# Antibody Fv variants against the NotE carrier domain

The target was the carrier domain of the nonribosomal peptide synthetase NotE from Aspergillus sp.

Target sequence: PPTTATEHALQQLYADVLELPIMRISMEDSFVRLGGDSIMAVRLVGAARQAGLVLDIRDVLGTARLEEQARKATPVS

Starting Fv, with the heavy chain (HC) and light chain (LC) each numbered sequentially: VH: EVQLVQSGAEVKKPGESLKISCKGSGYDFTRHSLGWVRQMPGKGLEWMGDIIIRGSRIYYSEKFKVQVTISADKSISTAYLQWSSLKASDTAMYYCARYATRAKNAMSYWGQGTLVTVSS VL: DIVMTQTPLSLSVTPGQPASISCRSSQSLLHWFGKNLLHWYLQKPGQSPQLLIYEASNRFEGVPDRFSGSGSGTDFTLKISRVEAEDVGVYYCMQTSPNPITFGQGTKVEIK

This is the structural model for those sequences.
């Protein structure tokens, strides 16, 4: 389960972009393992920015787990 | 319209293998997850597992994970539930179900069911 | 595993009268994002289950407004304001919080 506000936010964004039940998205999952592709990754990065978070799209398309991405995320402003 | 059409009823003997199918139509099959639910005769509903069609993630109930294999073939929009060795206790109705986008966390579209009868 | 307990297990209702079904979970189904991951299904005789209420209180599309869901945490209720002949069947609550997904044992509703 998510343990920070950033992990909660990112879990919700994953669920929205991937159109998956939120409880199927674990902190140990990567975007690609859950079926994300490059188009969806662009959507995720964009939605994260709207929520105040900057993600590295290379991590999204790589093997980085959700919790790693949450740790690396930086505030937009 | 979203439809899930399952393969027909099966009559089998203990020890035989079986693969039943669930074909999705009317939606982008790969953008949704599918689950399998068992209903033993006269009994309630039991979740068996889910598959994320586009990804590599399959979730199994502990009760069923050594008993069945869940899989999918994206090219023909079909998910499968498979036994390597059936038991009489596998006699049941088996449903596939899809999660709806609006209701994200609920199974909102169900197949018609596949009756599997296993008797010696 | 979260145990889902429905009461009553059987209900015989005069047409036009209200009906109420309770579902209790062994753990809270209210999650950090503010939603109760509890859903209600109806399985009419000879048919597949159909979704009625999702996330405790939201009617699924096409479901008549005589069906309503309420409750939070561990106690949930499905109400039918005026039971009709087409409402006969077995009602199940289902939680999608932690794995394994679990169902209540069902409530059979009949017309008398």
């Amino acid at each position: 389960p998510p343990t920070t506000a950033t992990e909660h936010a990112l879990q919700q964004l994953y669920a929205d972009v991937l159109e998956l039940p939120i409880m199927r998205i674990s902190m140990e999952d990567s975007f690609v393992r859950l079926g994300g592709d490059s188009i969806m990754a662009v959507r995720l990065v964009g939605a994260a920015r709207q929520a105040g978070l900057v993600l590295d799209i290379r991590d999204v398309l790589g093997t980085a787990r959700l919790e790693e991405q949450a740790r690396k995320a930086t505030p937009v402003s | 319209e979203v439809q899930l059409v399952q393969s027909g009823a099966e009559v089998k003997k203990p020890g035989e293998s079986l693969k039943i199918s669930c074909k999705g139509s009317g939606y982008d099959f790969t953008r949704h997850s599918l689950g399998w639910v068992r209903q033993m005769p006269g009994k309630g509903l039991e979740w068996m597992g889910d598959i994320i069609i586009r990804g590599s993630r399959i979730y199994y109930s502990e009760k069923f994970k050594v008993q069945v294999t869940i899989s999918a073939d994206k090219s023909i929009s079909t998910a499968y539930l498979q036994w390597s060795s059936l038991k009489a206790s596998d006699t049941a109705m088996y449903y596939c179900a899809r999660y709806a986008t609006r209701a994200k966390n609920a199974m909102s579209y169900w197949g018609q069911g596949t009756l599997v009868t296993v008797s010696s | 595993d979260i145990v889902m307990t429905q009461t009553p297990l059987s209900l015989s209702v005069t047409p036009g009268q209200p009906a109420s079904i309770s579902c209790r979970s062994s753990q809270s189904l209210l999650h950090w994002f503010g939603k109760n991951l509890l859903h209600w299904y109806l399985q009419k005789p000879g048919q597949s289950p159909q979704l009625l209420i999702y996330e405790a209180s939201n009617r699924f599309e096409g479901v008549p407004d005589r069906f309503s869901g309420s409750g939070s945490g561990t106690d949930f209720t499905l109400k039918i304001s005026r039971v009709e002949a087409e409402d006969v069947g077995v009602y199940y609550c289902m939680q999608t919080s932690p794995n394994p997904i679990t169902f209540g044992q069902g409530t059979k509703v009949e017309i008398k």

All structures and binding effects described here were predicted by computation, and none was measured.

## 1. HC serine 56 to glutamate

Mutating HC serine 56 to glutamate, in CDR-H2, essentially left predicted binding as it was. HC Ser56 had made a backbone-to-backbone hydrogen bond with target Arg33, whereas the glutamate held no consistent contact. The new negative charge found no salt bridge with that arginine, and the lost hydrogen bond apparently mattered little. The starting design remained the reference, the best design so far.

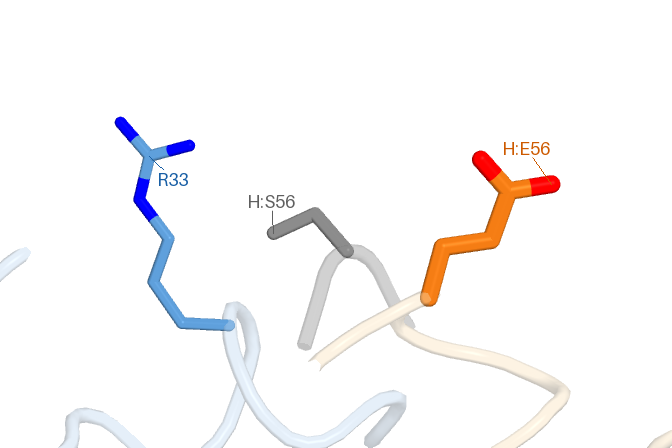
HC serine 56 to glutamate beside target Arg33, with the old side chain in gray, the new one in orange and the target in blue. In every panel, a dashed line is a polar contact in that particular model; the text counts only contacts that most of the models share.

## 2. HC lysine 104 to phenylalanine

In the modelled complex, HC lysine 104 to phenylalanine was an affinity-reducing mutation. The lysine, in CDR-H3, had formed a salt bridge with target Asp16, and the variant could not be placed reliably on the target. An uncharged aromatic ring cannot replace that charge pair, which probably accounted for the loss. The lysine was kept.

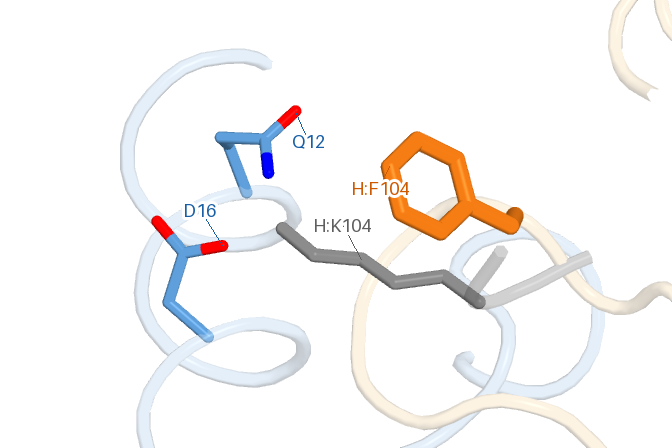
HC lysine 104 to phenylalanine, laid onto the earlier design's pose, with target Gln12 and Asp16.

## 3. LC phenylalanine 33 to asparagine

The binding prediction for LC phenylalanine 33 to asparagine was a gain. In CDR-L1, the phenylalanine had rested against target Ile22, while the asparagine formed a hydrogen bond with Gln12 on a target helix. A small amide able to pair with another amide seemed to suit this spot better than a large hydrophobic ring. This variant became the reference.

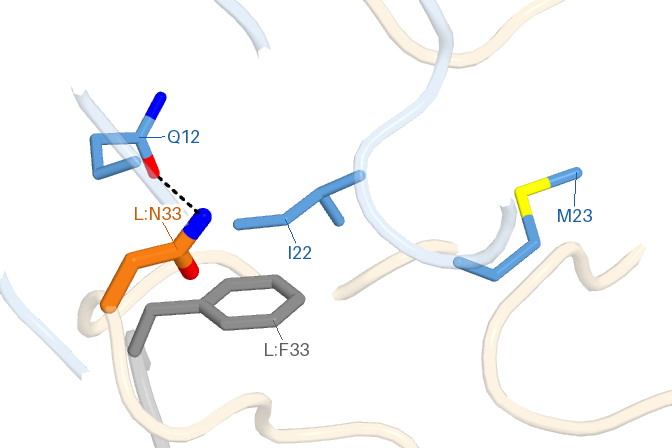
LC phenylalanine 33 to asparagine, with target Gln12, Ile22 and Met23.

## 4. LC asparagine 99 to aspartate

Changing LC asparagine 99 to aspartate boosted predicted binding. This CDR-L3 residue went from a hydrogen bond with target Arg24 to a salt bridge with it. Aspartate has nearly the same shape as asparagine, so the added charge was the likely cause. Target Arg24, already paired with HC Asp50, now had an acidic partner on each chain. The mutation was carried forward.

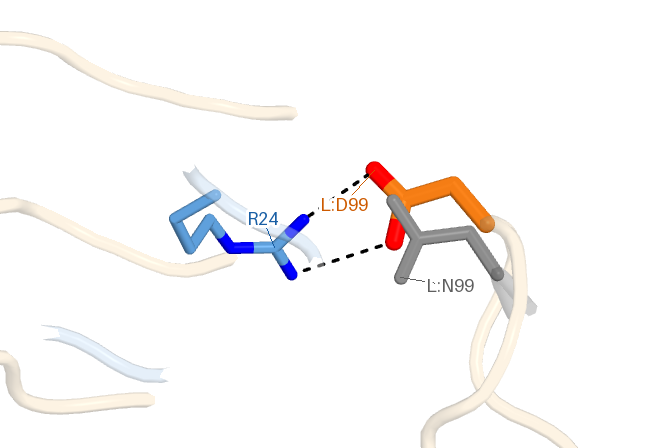
LC asparagine 99 to aspartate, with target Arg24.

## 5. HC histidine 32 to glycine

For the Fv on its target, HC histidine 32 to glycine was computed to enhance affinity. The histidine, in CDR-H1, had no stable target contact, and the glycine only grazed target Leu18, Glu19 and Leu20. Such faint contacts did not explain the gain, although removing the ring may have let the loop settle more comfortably. The glycine joined the reference.

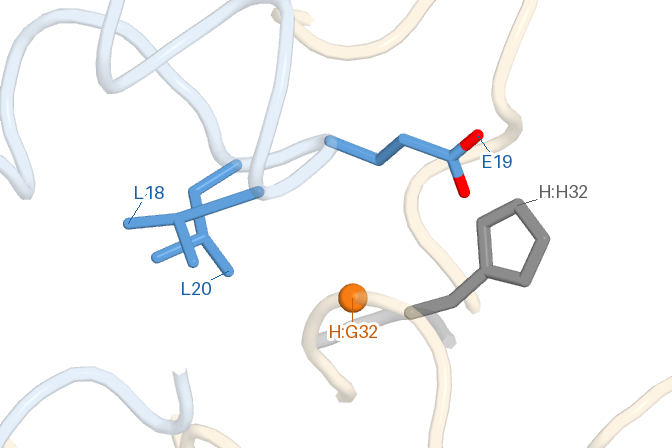
HC histidine 32 to glycine, with target Leu18, Glu19 and Leu20.

## 6. LC serine 97 to tyrosine

For LC serine 97 to tyrosine, the prediction was no real change in binding. The serine in CDR-L3 had only brushed target Met23, and the tyrosine packed against it. However, LC Ile101 lost its own packing on that methionine, and LC Asn33 lost its hydrogen bond to target Gln12. The large ring appeared to gain a contact at the expense of others, and it was not kept.

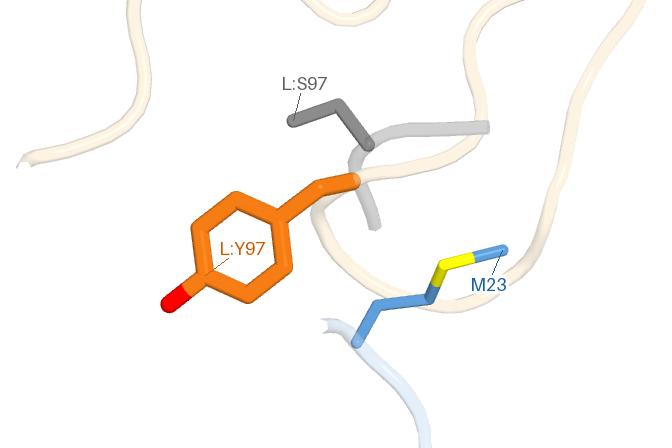
LC serine 97 to tyrosine, with target Met23.

## 7. HC tyrosine 59 to tryptophan

Mutating HC tyrosine 59 to tryptophan left modelled binding about where it was. Both rings at this CDR-H2 position lay against target Arg24, but only the tyrosine made a hydrogen bond to its backbone. This suggested that either aromatic could supply the packing and that the hydrogen bond added little. The reference retained tyrosine.

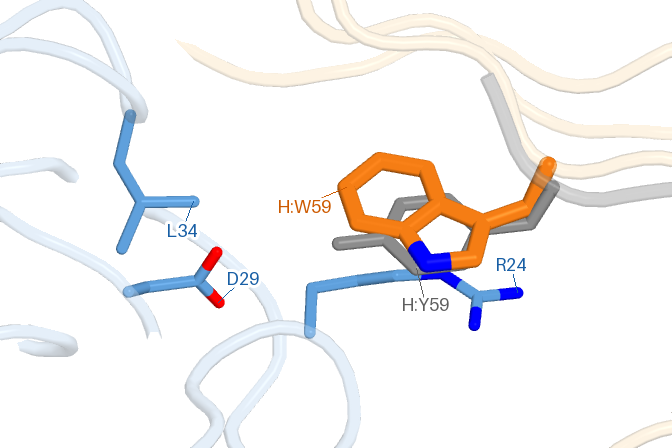
HC tyrosine 59 to tryptophan, with target Arg24, Asp29 and Leu34.

## 8. Combined mutations at HC 32, 33 and 105 and LC 99

This variant combined HC glycine 32 to alanine, HC serine 33 to arginine, HC asparagine 105 to glycine and LC aspartate 99 to isoleucine. Together they sharply reduced predicted affinity, and no dependable binding pose emerged.

In the reference, HC Gly32 and HC Ser33 had sat lightly against the target stretch from Leu18 to Pro21, where larger side chains may not have fitted. HC Asn105 had hydrogen-bonded to the backbone of target Ile22, and LC Asp99 had paired with target Arg24. Glycine lacks the amide and isoleucine lacks the charge for those roles. Any of these changes could have contributed, and none was tested alone. All were set aside.

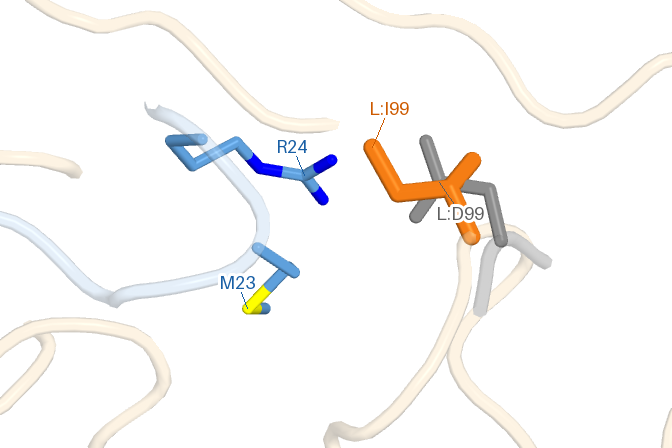
LC aspartate 99 to isoleucine, laid onto the earlier design's pose, with target Met23 and Arg24.

## 9. HC arginine 31 to histidine

The computed binding call for HC arginine 31 to histidine was no appreciable change. The CDR-H1 arginine had formed a salt bridge with target Glu19, while the histidine leaned on target Met40 instead. The new packing may have offset the lost charge pair, or that pair may have been worth little to begin with. Arginine stayed in the reference.

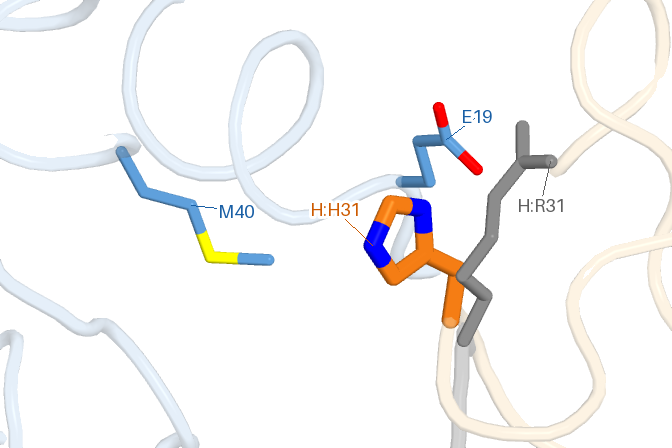
HC arginine 31 to histidine, with target Glu19 and Met40.

## 10. HC glycine 55 to alanine

Changing HC glycine 55 to alanine strengthened predicted binding. The glycine in CDR-H2 had only skimmed target Arg33, Leu34 and Gly35, whereas the alanine packed against Leu34. Its methyl group plausibly added hydrophobic contact while making the loop less flexible. HC Tyr59 lost its hydrogen bond to the backbone of target Arg24, a bond that had also looked dispensable in variant 7. The alanine variant became the reference.

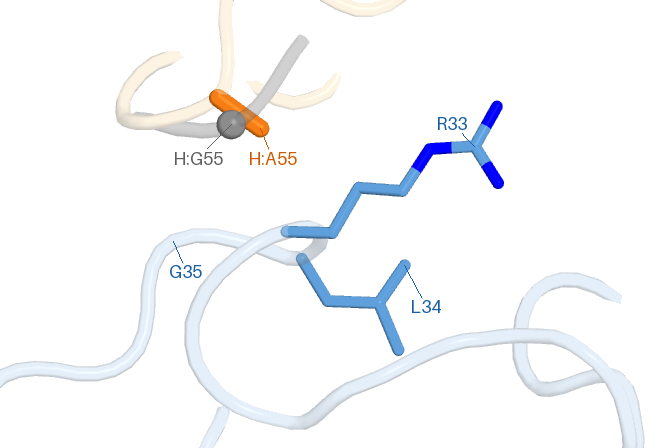
HC glycine 55 to alanine, with target Arg33, Leu34 and Gly35.

## 11. HC arginine 31 to lysine

In the predicted complex, HC arginine 31 to lysine was an affinity-neutral mutation. The arginine had packed against target Glu19 and formed a salt bridge with it, but had also sat near the like-charged target Arg43. The lysine made only marginal contact with Glu19. Taken with the histidine variant, this suggested that the arginine's attraction was partly cancelled by repulsion, leaving the position tolerant. The reference was unchanged.

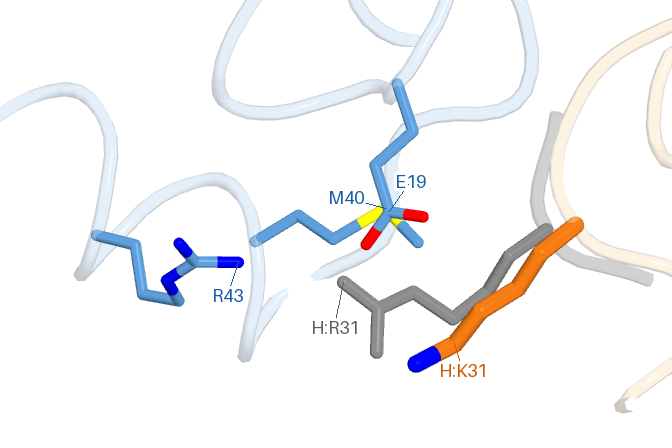
HC arginine 31 to lysine, with target Glu19, Met40 and Arg43.

## 12. HC aspartate 50 to methionine

The binding prediction for HC aspartate 50 to methionine was a loss. The CDR-H2 aspartate had both packed against target Arg24 and formed a salt bridge with it. Methionine kept the packing and also reached target Pro21, but offered no charge. As with the gain at LC Asp99, the likely lesson was that target Arg24 favored acidic partners, and extra nonpolar contact did not compensate for losing one. The aspartate was retained.

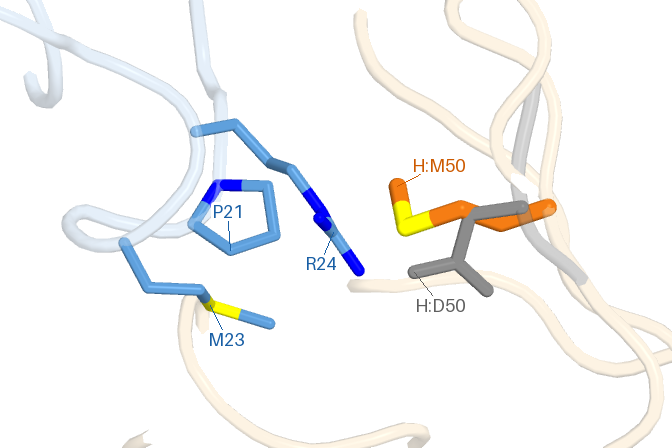
HC aspartate 50 to methionine, with target Pro21, Met23 and Arg24.

## 13. Combined mutations at HC 101 and LC 32, 97 and 98

This variant combined HC threonine 101 to glycine, LC tryptophan 32 to tyrosine, LC serine 97 to isoleucine and LC proline 98 to glutamine. The net effect was to boost predicted binding.

In CDR-H3, HC Thr101 had packed against target Glu19, and the glycine made a hydrogen bond to it through its own backbone. HC Arg98 gained a salt bridge with the same glutamate, and HC Arg31 gained a hydrogen bond to the backbone of target Val17. Removing the threonine side chain may have made room for this polar network.

In CDR-L1, LC Tyr32 kept the tryptophan's packing on target His8 but lost its packing and hydrogen bond with target Gln11. In CDR-L3, LC Ile97 touched target Met23 as faintly as the serine had, and LC Gln98 just reached it, where the proline had made no lasting contact. LC Thr96 no longer packed against that methionine. The clearest new contacts were thus on the HC, but no mutation was isolated, so the credit belonged to the set. All four were carried forward.

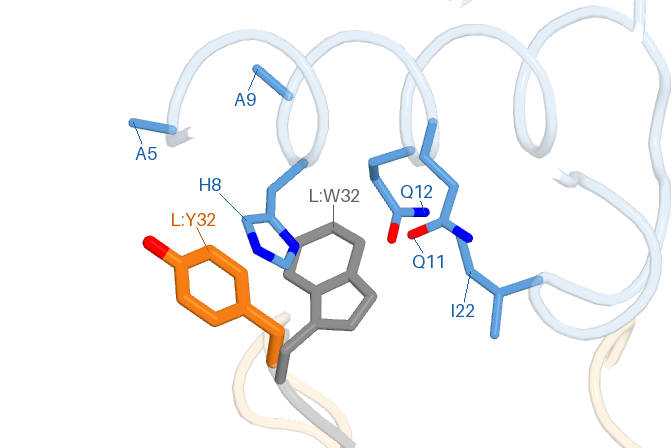
LC tryptophan 32 to tyrosine, with target residues including His8, Gln11, Gln12 and Ile22.

## 14. Combined mutations at HC 50, 57 and 101 and LC 99

This variant combined HC aspartate 50 to glutamine, HC arginine 57 to tryptophan, HC glycine 101 to asparagine and LC aspartate 99 to valine. The set was predicted to be strongly affinity-reducing, and the placement of the Fv became uncertain.

The mutations removed both acidic partners of target Arg24, along with the CDR-H2 arginine that had paired with target Asp29. They also restored a side chain where the backbone of HC Gly101 had bonded to target Glu19. The loss of several charge pairs was a reasonable explanation, consistent with variant 12, but the individual shares could not be separated. None of the mutations was kept.

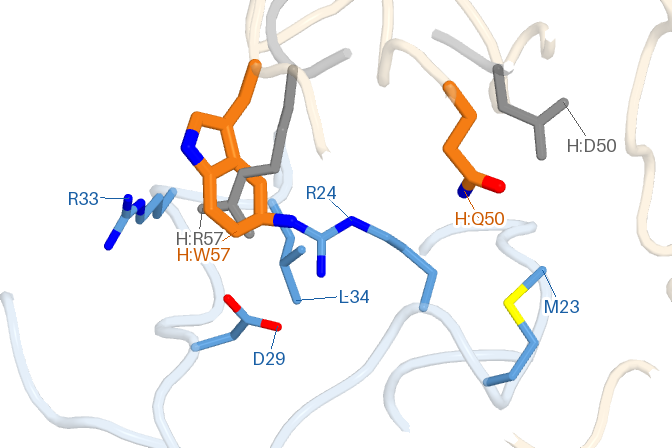
HC arginine 57 to tryptophan and HC aspartate 50 to glutamine, with target Met23, Arg24, Asp29, Arg33 and Leu34.

## 15. LC isoleucine 101 to valine

For LC isoleucine 101 to valine, the computed result was essentially no change in binding. Both side chains at this CDR-L3 position packed against target Met23, so the smaller branched residue seemed sufficient. Elsewhere, HC Lys104 added packing on target Asp16, without evident net benefit. The reference kept isoleucine.

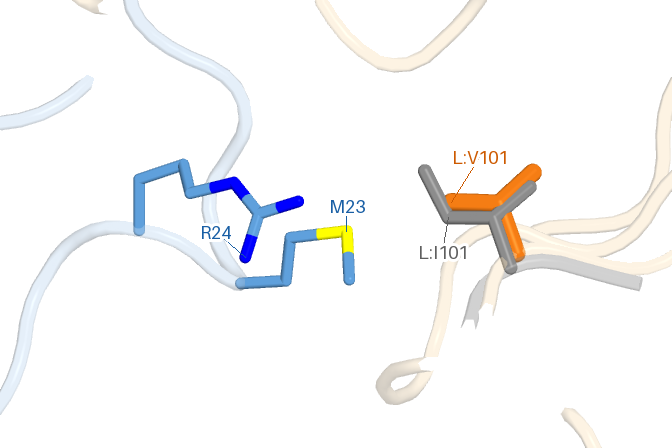
LC isoleucine 101 to valine, with target Met23 and Arg24.

## The final design and what the predictions favored

The best design overall was variant 13, whose predicted binding was far better than that of the starting Fv and whose interface was modelled with confidence. Its new residues were Gly32, Ala55 and Gly101 on the HC, and Tyr32, Asn33, Ile97, Gln98 and Asp99 on the LC.

Final sequence: VH: EVQLVQSGAEVKKPGESLKISCKGSGYDFTRGSLGWVRQMPGKGLEWMGDIIIRASRIYYSEKFKVQVTISADKSISTAYLQWSSLKASDTAMYYCARYAGRAKNAMSYWGQGTLVTVSS VL: DIVMTQTPLSLSVTPGQPASISCRSSQSLLHYNGKNLLHWYLQKPGQSPQLLIYEASNRFEGVPDRFSGSGSGTDFTLKISRVEAEDVGVYYCMQTIQDPITFGQGTKVEIK

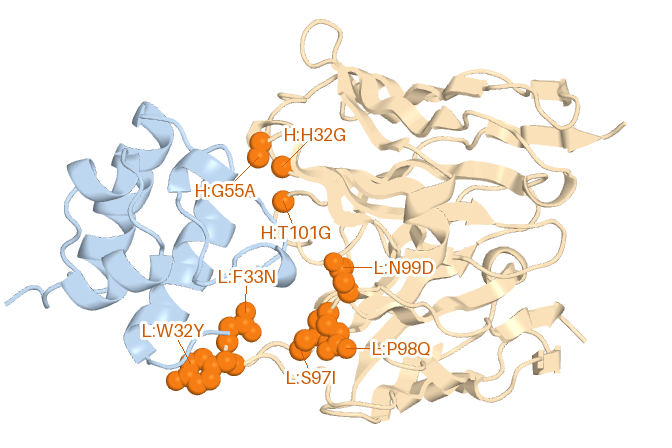
The whole final complex, with the target in pale blue, the Fv in pale orange and the side chains that differ from the start as orange spheres.

The predictions most clearly favored matched charges: acidic side chains at HC 50 and LC 99 for target Arg24, and a lysine at HC 104 for target Asp16. The final model also paired HC Arg31 and HC Arg98 with target Glu19, HC Arg57 with target Asp29, and HC Arg54 with target Asp37. Of those arginines, only HC Arg31 was varied alone, and it tolerated histidine or lysine.

Around these charges, the predictions favored small residues close to the target: glycine at HC 32, alanine at HC 55 against target Leu34 and, as part of a combined change, glycine at HC 101. A small amide suited LC 33, facing target Gln12, while HC Asn105 bonded to the backbone of target Ile22. Packing positions looked more permissive, with tyrosine or tryptophan serving at HC 59 and isoleucine or valine at LC 101. HC Ile52, HC Tyr99, LC His31 and LC Tyr32 covered target Leu20, Pro21, Ile22 and His8, respectively, though none was tested individually.

The main thing the predictions argued against was replacing the charged partners of target Arg24 or Asp16 with neutral or hydrophobic residues. Added bulk at HC 32, 33 and 101 also warranted caution, although part of that evidence came from combined mutations. A larger ring at HC 59, a tyrosine at LC 97 and an unpaired acid at HC 56 brought no predicted gain.